# Substitutions in a minibinder against a Streptomyces CGNR zinc finger protein

The binder covers a mostly helical surface on a CGNR zinc finger domain-containing protein from Streptomyces. Acidic side chains are plentiful there, interspersed with arginines, glutamines and several nonpolar residues.

Target sequence: MKRQEAPQPLELVRQFINTFDSERHTDSLETVGLARAWLTNHGFTGELTIVDEFVRQRIVDFREALRSLARANSAPDGRVDQAALRVLEDAIQDSGVHLGFHTDGRPDLAPETDTGIEGVLGRYTAIVGLAAFDGSWRRMKICLAHDCQWAFYDHSKNRSGTWCQMSECGNRSKVRAYRARHAD

Starting minibinder, 63 residues: DDYYYDFYYFLRYYFGYYNPDSFYRFLDDFYENYARGLSPEEVRREFERRYGKYFRRFLERYQ

Predicted starting complex, target first:
């Protein structure tokens, strides 16, 4: 089922943002051990899988900065909070993401290294940057349902989707609102 | 210009002021895994070995 999935490689960013699942109350990056396992299972090896609490927290902050960037695509005011912007700009500088060209003249983005925390930040930053260049980043959205925060890709023609495509997300929000109006 | 003061701001920068649990979790993690049983000078050297490049990068960017 691909209702909420982005095209590759952008889907990797969606999965990364969704390591936090507010509905299930889980975070795949909650501990050093969990974060290491997640990175290993998602194509990061060697130095990239060396995670301590410093590295874990930077990865978490970067995830939430990407969520904030994606939320700007969903929100009426379209703003990214300043702390998120600082995290994103520092990730760009730390990873050394730079412009390159394929032999056919097509542009590409690559981090300066694929090792350590810089490699993790750089890989995702490069994907987001290329998605911004081709316009597909605007379709990466955060569900606006109360307490959801799930990242989904908006496949609608006018980029007008506001809810994640999980079948019950909108219904749960409506049920909560109904119960709140009729609470004892 | 107190380098201990700069070091404090470095930690606050990376752990965020609004996330105190993250800061204390880092301190516990560093102590348990790398600093247990070390003298204060050995702790400083171990920290510099692991995080010194990030500390220097912070100083260059924000000082």

All structures and outcomes are computed rather than measured, with each outcome reflecting how a structure prediction rates the variant's interface. Each round alters the reference, the best binder so far. The first reference is the starting design, which cannot be placed on the target with confidence.

## Round 1: Asn29, Phe51 and Thr62

Asparagine in place of Asp29, phenylalanine in place of Tyr51 and threonine in place of Tyr62 are together predicted to destabilize the complex. They remove a charge from helix 2, a hydroxyl from helix 3 and a ring from the tail. Neither design has a reliable pose, so contacts offer no explanation.

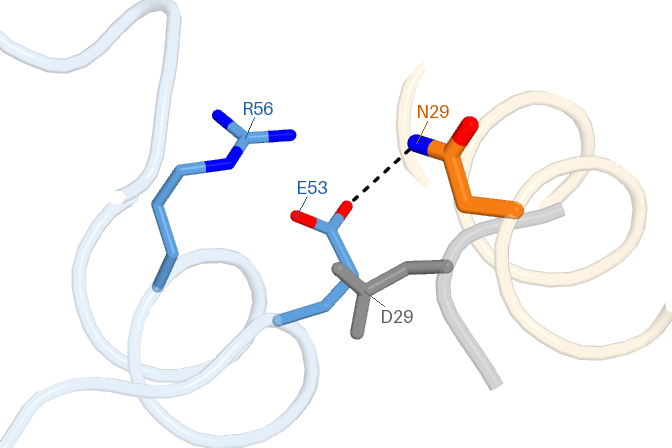
Asparagine (orange) in place of Asp29 (gray) near target Glu53 and Arg56 (blue), with the old binder overlaid on the new pose. These views use one predicted model apiece and draw its polar contacts as dashes; a bond that most other predictions lack is treated as absent in the text.

## Round 2: Gln15 and Leu57

With glutamine in place of Phe15 and leucine in place of Arg57, the modelled interaction gets weaker. The loop after helix 1 loses a ring, helix 3 loses a positive charge, and the placement stays uncertain.

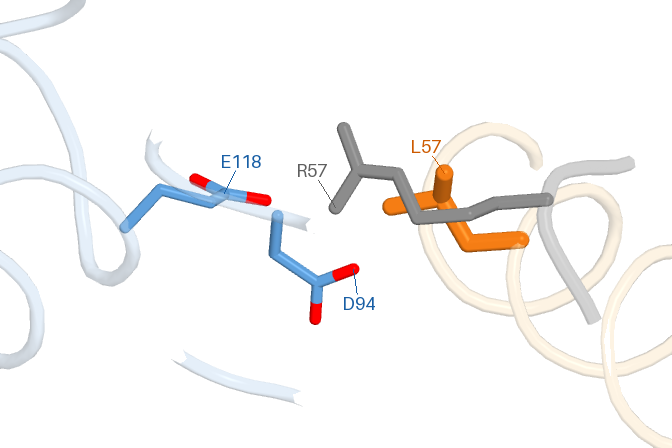
Leucine in place of Arg57, with target Asp94 and Glu118.

## Round 3: Asp9, Tyr15 and Gly35

Aspartate in place of Tyr9, tyrosine in place of Phe15 and glycine in place of Ala35 are jointly disfavored by the calculation. Aspartate and glycine might loosen helices 1 and 2, respectively, but there is no dependable pose to check.

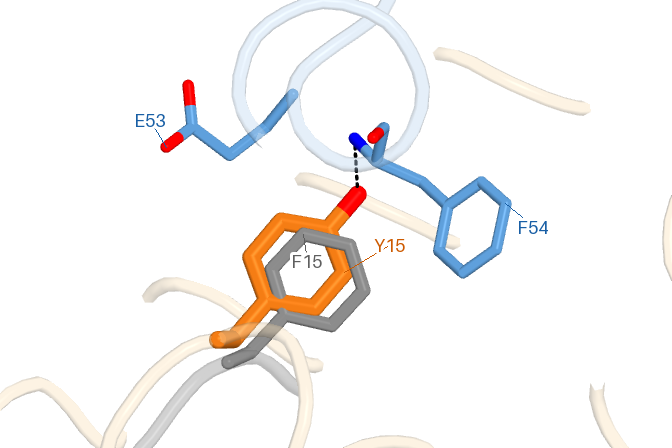
Tyrosine in place of Phe15, overlaid near target Glu53 and Phe54.

## Round 4: Lys57 and Gln61

Lysine in place of Arg57 with glutamine in place of Arg61 is expected to reduce affinity. Less positive charge on helix 3 may suit an acidic surface poorly, although the binding geometry is unresolved.

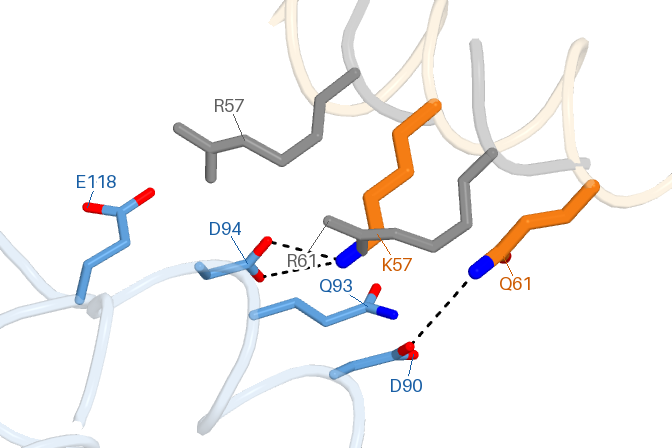
Lysine and glutamine in place of Arg57 and Arg61, with target Asp90, Gln93, Asp94 and Glu118.

## Round 5: Tyr15 and Thr22

Tyrosine in place of Phe15 and threonine in place of Ser22 weaken the modelled interaction. The loop gains a hydroxyl and helix 2 a methyl group, with no trustworthy contacts to interpret.

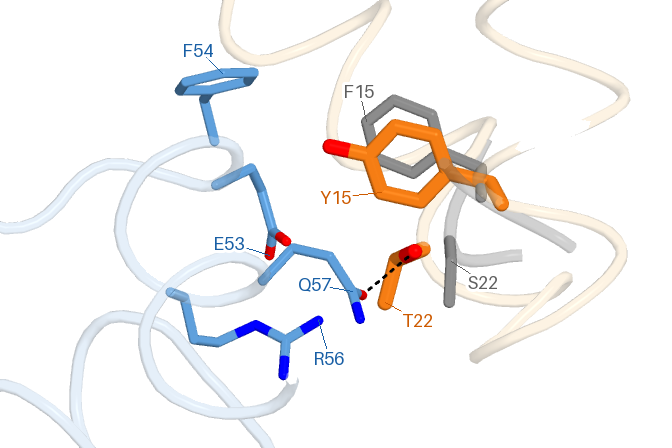
Tyrosine and threonine in place of Phe15 and Ser22, overlaid near target Glu53, Phe54, Arg56 and Gln57.

## Round 6: Trp25, Ile26 and Tyr61

Tryptophan in place of Arg25, isoleucine in place of Phe26 and tyrosine in place of Arg61 are predicted to destabilize the complex. Helices 2 and 3 each lose a positive charge, but the pose is doubtful and the effects cannot be separated.

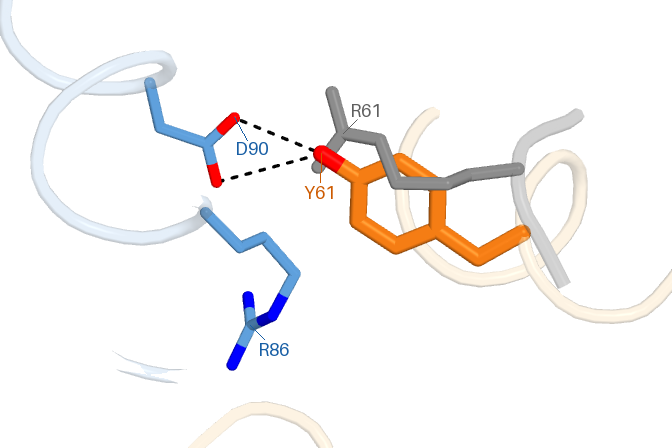
Tyrosine in place of Arg61, overlaid near target Arg86 and Asp90.

## Round 7: His10

Histidine in place of Phe10 is disfavored by the calculation. This helix 1 position may prefer the larger, less polar ring, though no reliable placement supports the inference.

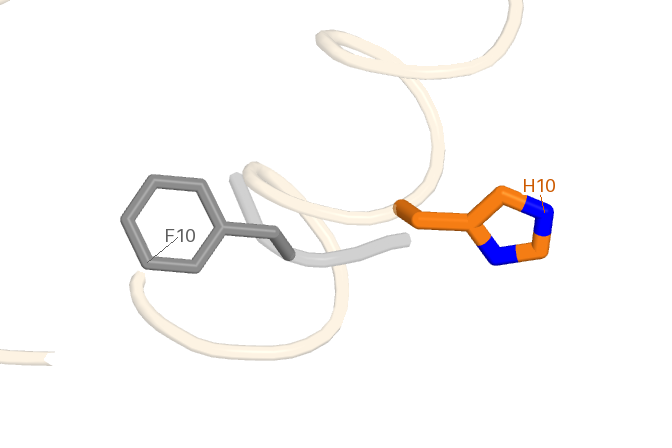
Histidine in place of Phe10, overlaid, with no target residue close enough to draw.

## Round 8: Gln15

Glutamine in place of Phe15, on its own, is expected to reduce affinity. The pose remains uncertain, but the result suggests that a polar amide serves this loop less well than a hydrophobic ring.

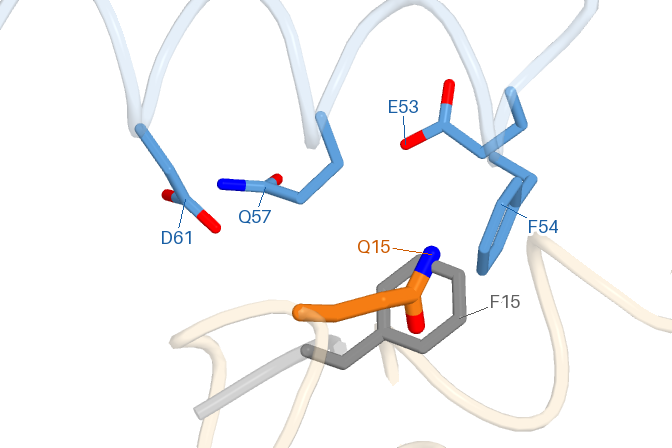
Glutamine in place of Phe15, with target Glu53, Phe54, Gln57 and Asp61.

## Round 9: Asn29 and Ile34

With asparagine in place of Asp29 and isoleucine in place of Tyr34, both in helix 2, the modelled interaction gets weaker. No dependable contacts account for this. The starting design is still the reference.

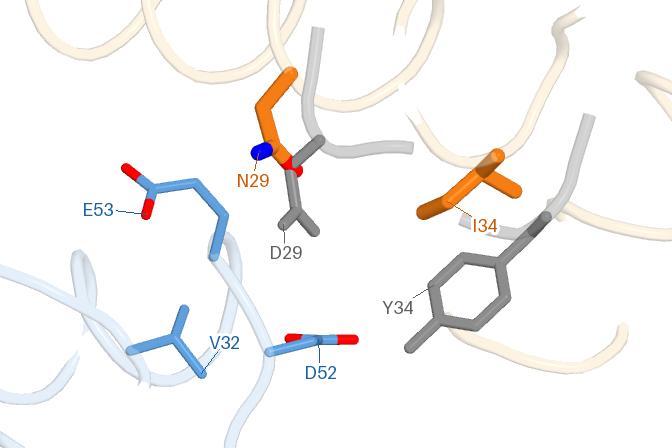
Asparagine and isoleucine in place of Asp29 and Tyr34, with target Val32, Asp52 and Glu53.

## Round 10: Gln15, Phe22 and Tyr58

Glutamine in place of Phe15, phenylalanine in place of Ser22 and tyrosine in place of Phe58 are predicted to stabilize the complex. All are carried forward.

The binder now adopts a defined pose. Its Phe22, in helix 2, rests against target Glu53, Phe54 and Gln57, offering a broad nonpolar face that serine lacks. Binder Gln15 only grazes target Gln57, and Tyr58 in helix 3 makes no persistent contact. Phe22 is the likeliest contributor, although no variant isolates it.

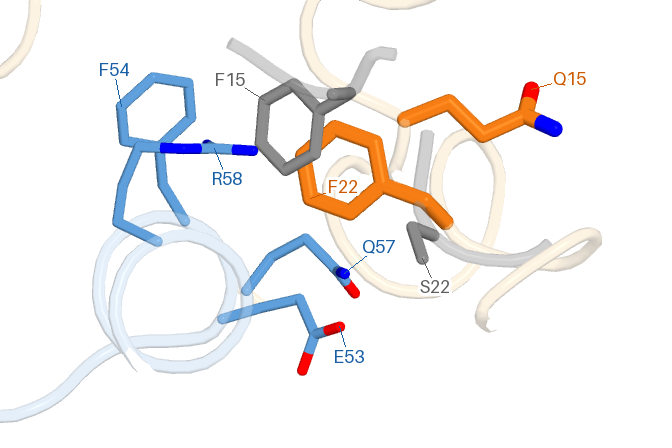
Phenylalanine and glutamine in place of Ser22 and Phe15, with target Glu53, Phe54, Gln57 and Arg58.

## Round 11: His51

Histidine in place of Tyr51 is strongly disfavored by the calculation. In the reference, this helix 3 tyrosine hydrogen-bonds to target Asp52 and lies against both that residue and target Phe54. With histidine, the binder loses its defined pose, perhaps because the shorter, more polar side chain cannot reproduce those contacts.

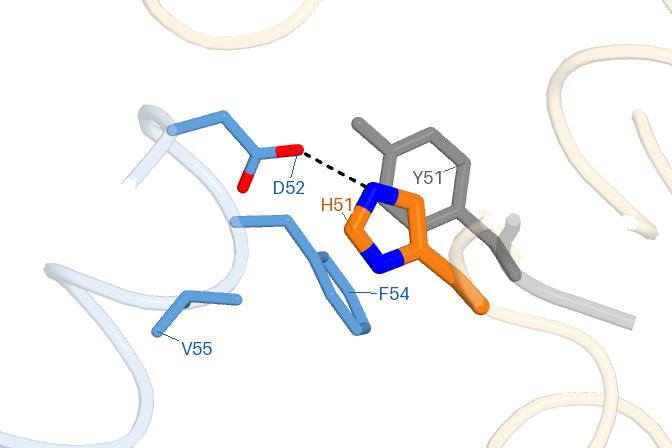
Histidine in place of Tyr51, with target Asp52, Phe54 and Val55.

## Round 12: Met7 and Phe15

With methionine in place of Phe7 and phenylalanine in place of Gln15, the modelled interaction gets much stronger. This variant becomes the reference.

Where glutamine merely brushes the surface, the restored ring packs against target Phe54, Gln57, Arg58 and Asp61. The adjoining loop engages too: the Gly16 backbone gains a hydrogen bond to target Asp61, and Tyr17 reaches target Ala65 and Ala84, while binder Tyr14 leaves target Arg58. Position 7 in helix 1 has no lasting target contact with either side chain, so Phe15 probably matters more.

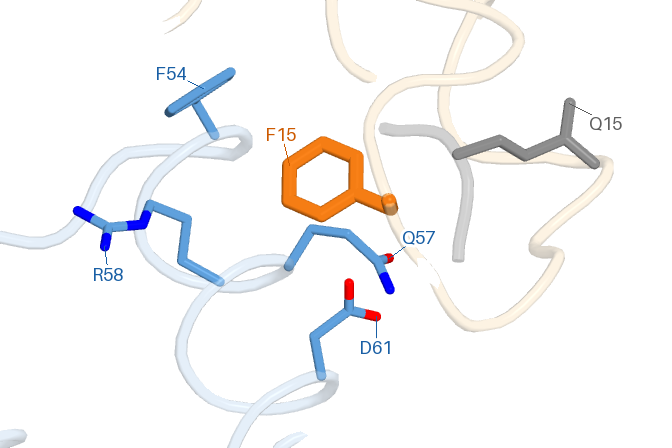
Phenylalanine in place of Gln15, overlaid near target Phe54, Gln57, Arg58 and Asp61.

## Round 13: Val22, Glu29 and Asn53

Valine in place of Phe22, glutamate in place of Asp29 and asparagine in place of Lys53 are expected to reduce affinity sharply. The placement becomes unreliable.

In the reference, binder Phe22 covers target Glu53, Phe54 and Gln57, and binder Lys53 forms salt bridges with target Asp94 and Glu118. Binder Asp29 hydrogen-bonds to the target Glu53 backbone despite the nearby negative charge of target Asp52. A smaller hydrophobe, a lost positive charge and a longer acid could each contribute.

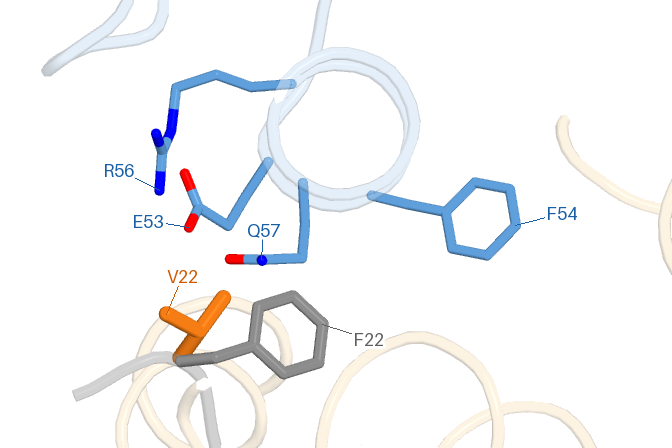
Valine in place of Phe22, with target Glu53, Phe54, Arg56 and Gln57.

## Round 14: Ala16

Alanine in place of Gly16 is favored by the calculation and enters the reference. Both residues make a backbone hydrogen bond to target Asp61, so the methyl group may act by limiting loop flexibility. Elsewhere, binder Leu11 meets target Phe54 as binder Tyr14 leaves it. Binder Arg57 no longer lies near the like charge of target Arg58, which may also help, although binder Lys53 loses its salt bridge to target Glu118.

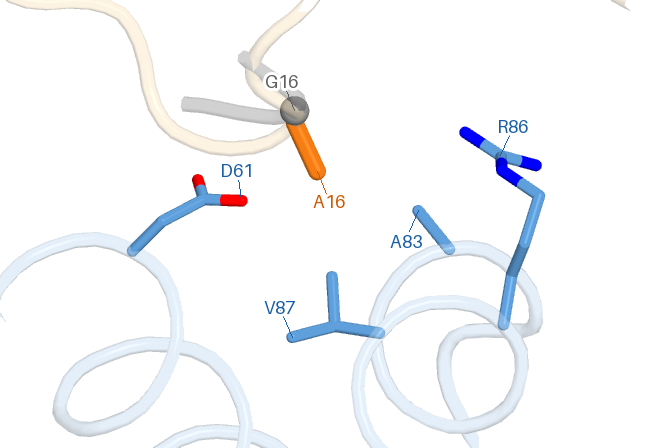
Alanine in place of Gly16, with target Asp61, Ala83, Arg86 and Val87.

## Round 15: Gln15

Glutamine in place of Phe15 is predicted to destabilize the complex and is not kept. Packing across target Phe54, Gln57, Arg58 and Asp61 dwindles to glancing contact with Gln57 and Asp61. Binder Tyr17 loses its backbone hydrogen bond to target Gln57, and binder Arg57 again approaches target Arg58. The ring appears both to cover this patch and to seat the loop.

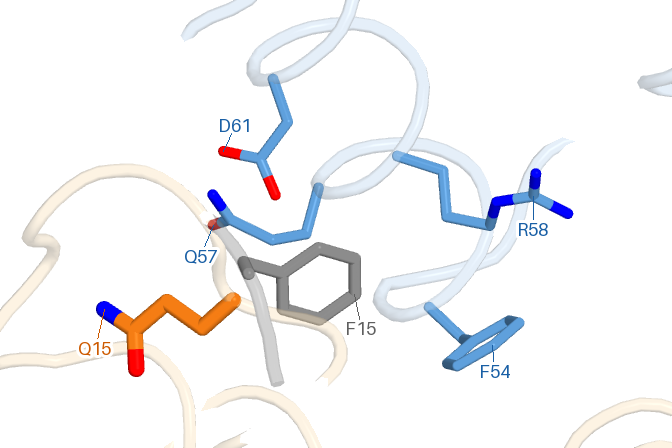
Glutamine in place of Phe15, with target Phe54, Gln57, Arg58 and Asp61.

## Round 16: Asp5 and Asp9

Aspartates in place of Tyr5 and Tyr9 leave the modelled interaction about the same, and the reference stands. Neither helix 1 position consistently touches the target before or after, which may explain the tolerance. Binder Phe22 loses contact with target Glu53 at no evident cost.

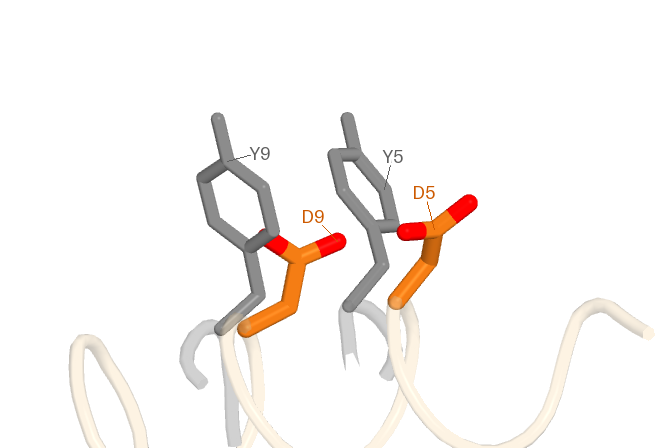
Aspartates in place of Tyr5 and Tyr9, with no target residue close enough to draw.

## Round 17: Gln15 and Arg63

With glutamine in place of Phe15 and arginine in place of Gln63, the modelled interaction gets much weaker. Position 15 retains only target Gln57 as a partner. Binder Leu11 leaves target Phe54, and binder Tyr17 loses its backbone hydrogen bonds to target Gln57 and Asp61. New packing by binder Tyr14 and Asn19 apparently fails to compensate. Terminal position 63 makes no steady contact in either form, so its part in the larger loss is unclear.

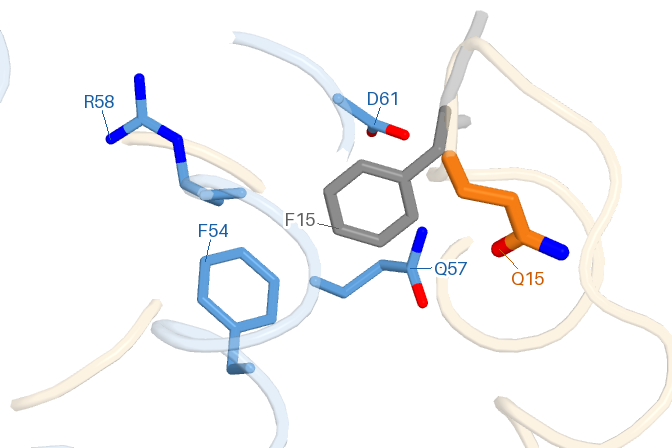
Glutamine in place of Phe15, beside target Phe54, Gln57, Arg58 and Asp61.

## The final design and what the predictions favor

The best design comes from round 14. It carries Met7, Ala16, Phe22 and Tyr58, recovers the original Phe15, and has a confidently modelled interface that the calculation strongly favors over the start.

Final sequence: DDYYYDMYYFLRYYFAYYNPDFFYRFLDDFYENYARGLSPEEVRREFERRYGKYFRRYLERYQ

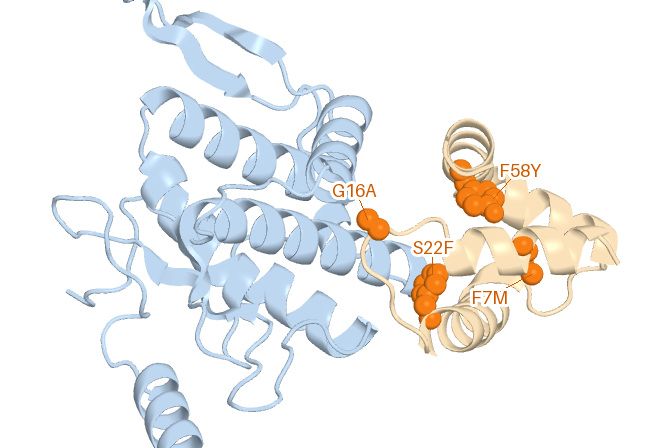
The final complex, with the target pale blue, the binder pale orange and side chains that differ from the start as orange spheres.

The predictions favor a largely aromatic cluster around target Phe54, supplied by binder Phe10, Leu11, Phe15, Phe22, Phe26, Tyr51 and Tyr54. Single substitutions support phenylalanine at 15, tyrosine at 51 and, less securely, phenylalanine at 10. Support for Phe22 comes from combined changes. In the loop, alanine is preferred to glycine at 16, with the backbones of Ala16 and Tyr17 hydrogen-bonding to target Asp61 and the Tyr17 side chain to target Asp81.

Around this cluster, the modelled interface pairs positive side chains with acids: binder Arg25 with target Glu53, and binder Lys53, Arg57 and Arg61 with the patch formed by target Asp90 and Asp94. Binder Tyr34 adds a hydrogen bond to target Asp52. None of these positions is tested alone.

The calculations argue against smaller or more polar replacements for the central rings and, more tentatively, against removing the positive charges that face the target. They tolerate aspartates at binder positions 5 and 9, away from the interface, but predict no gain from them.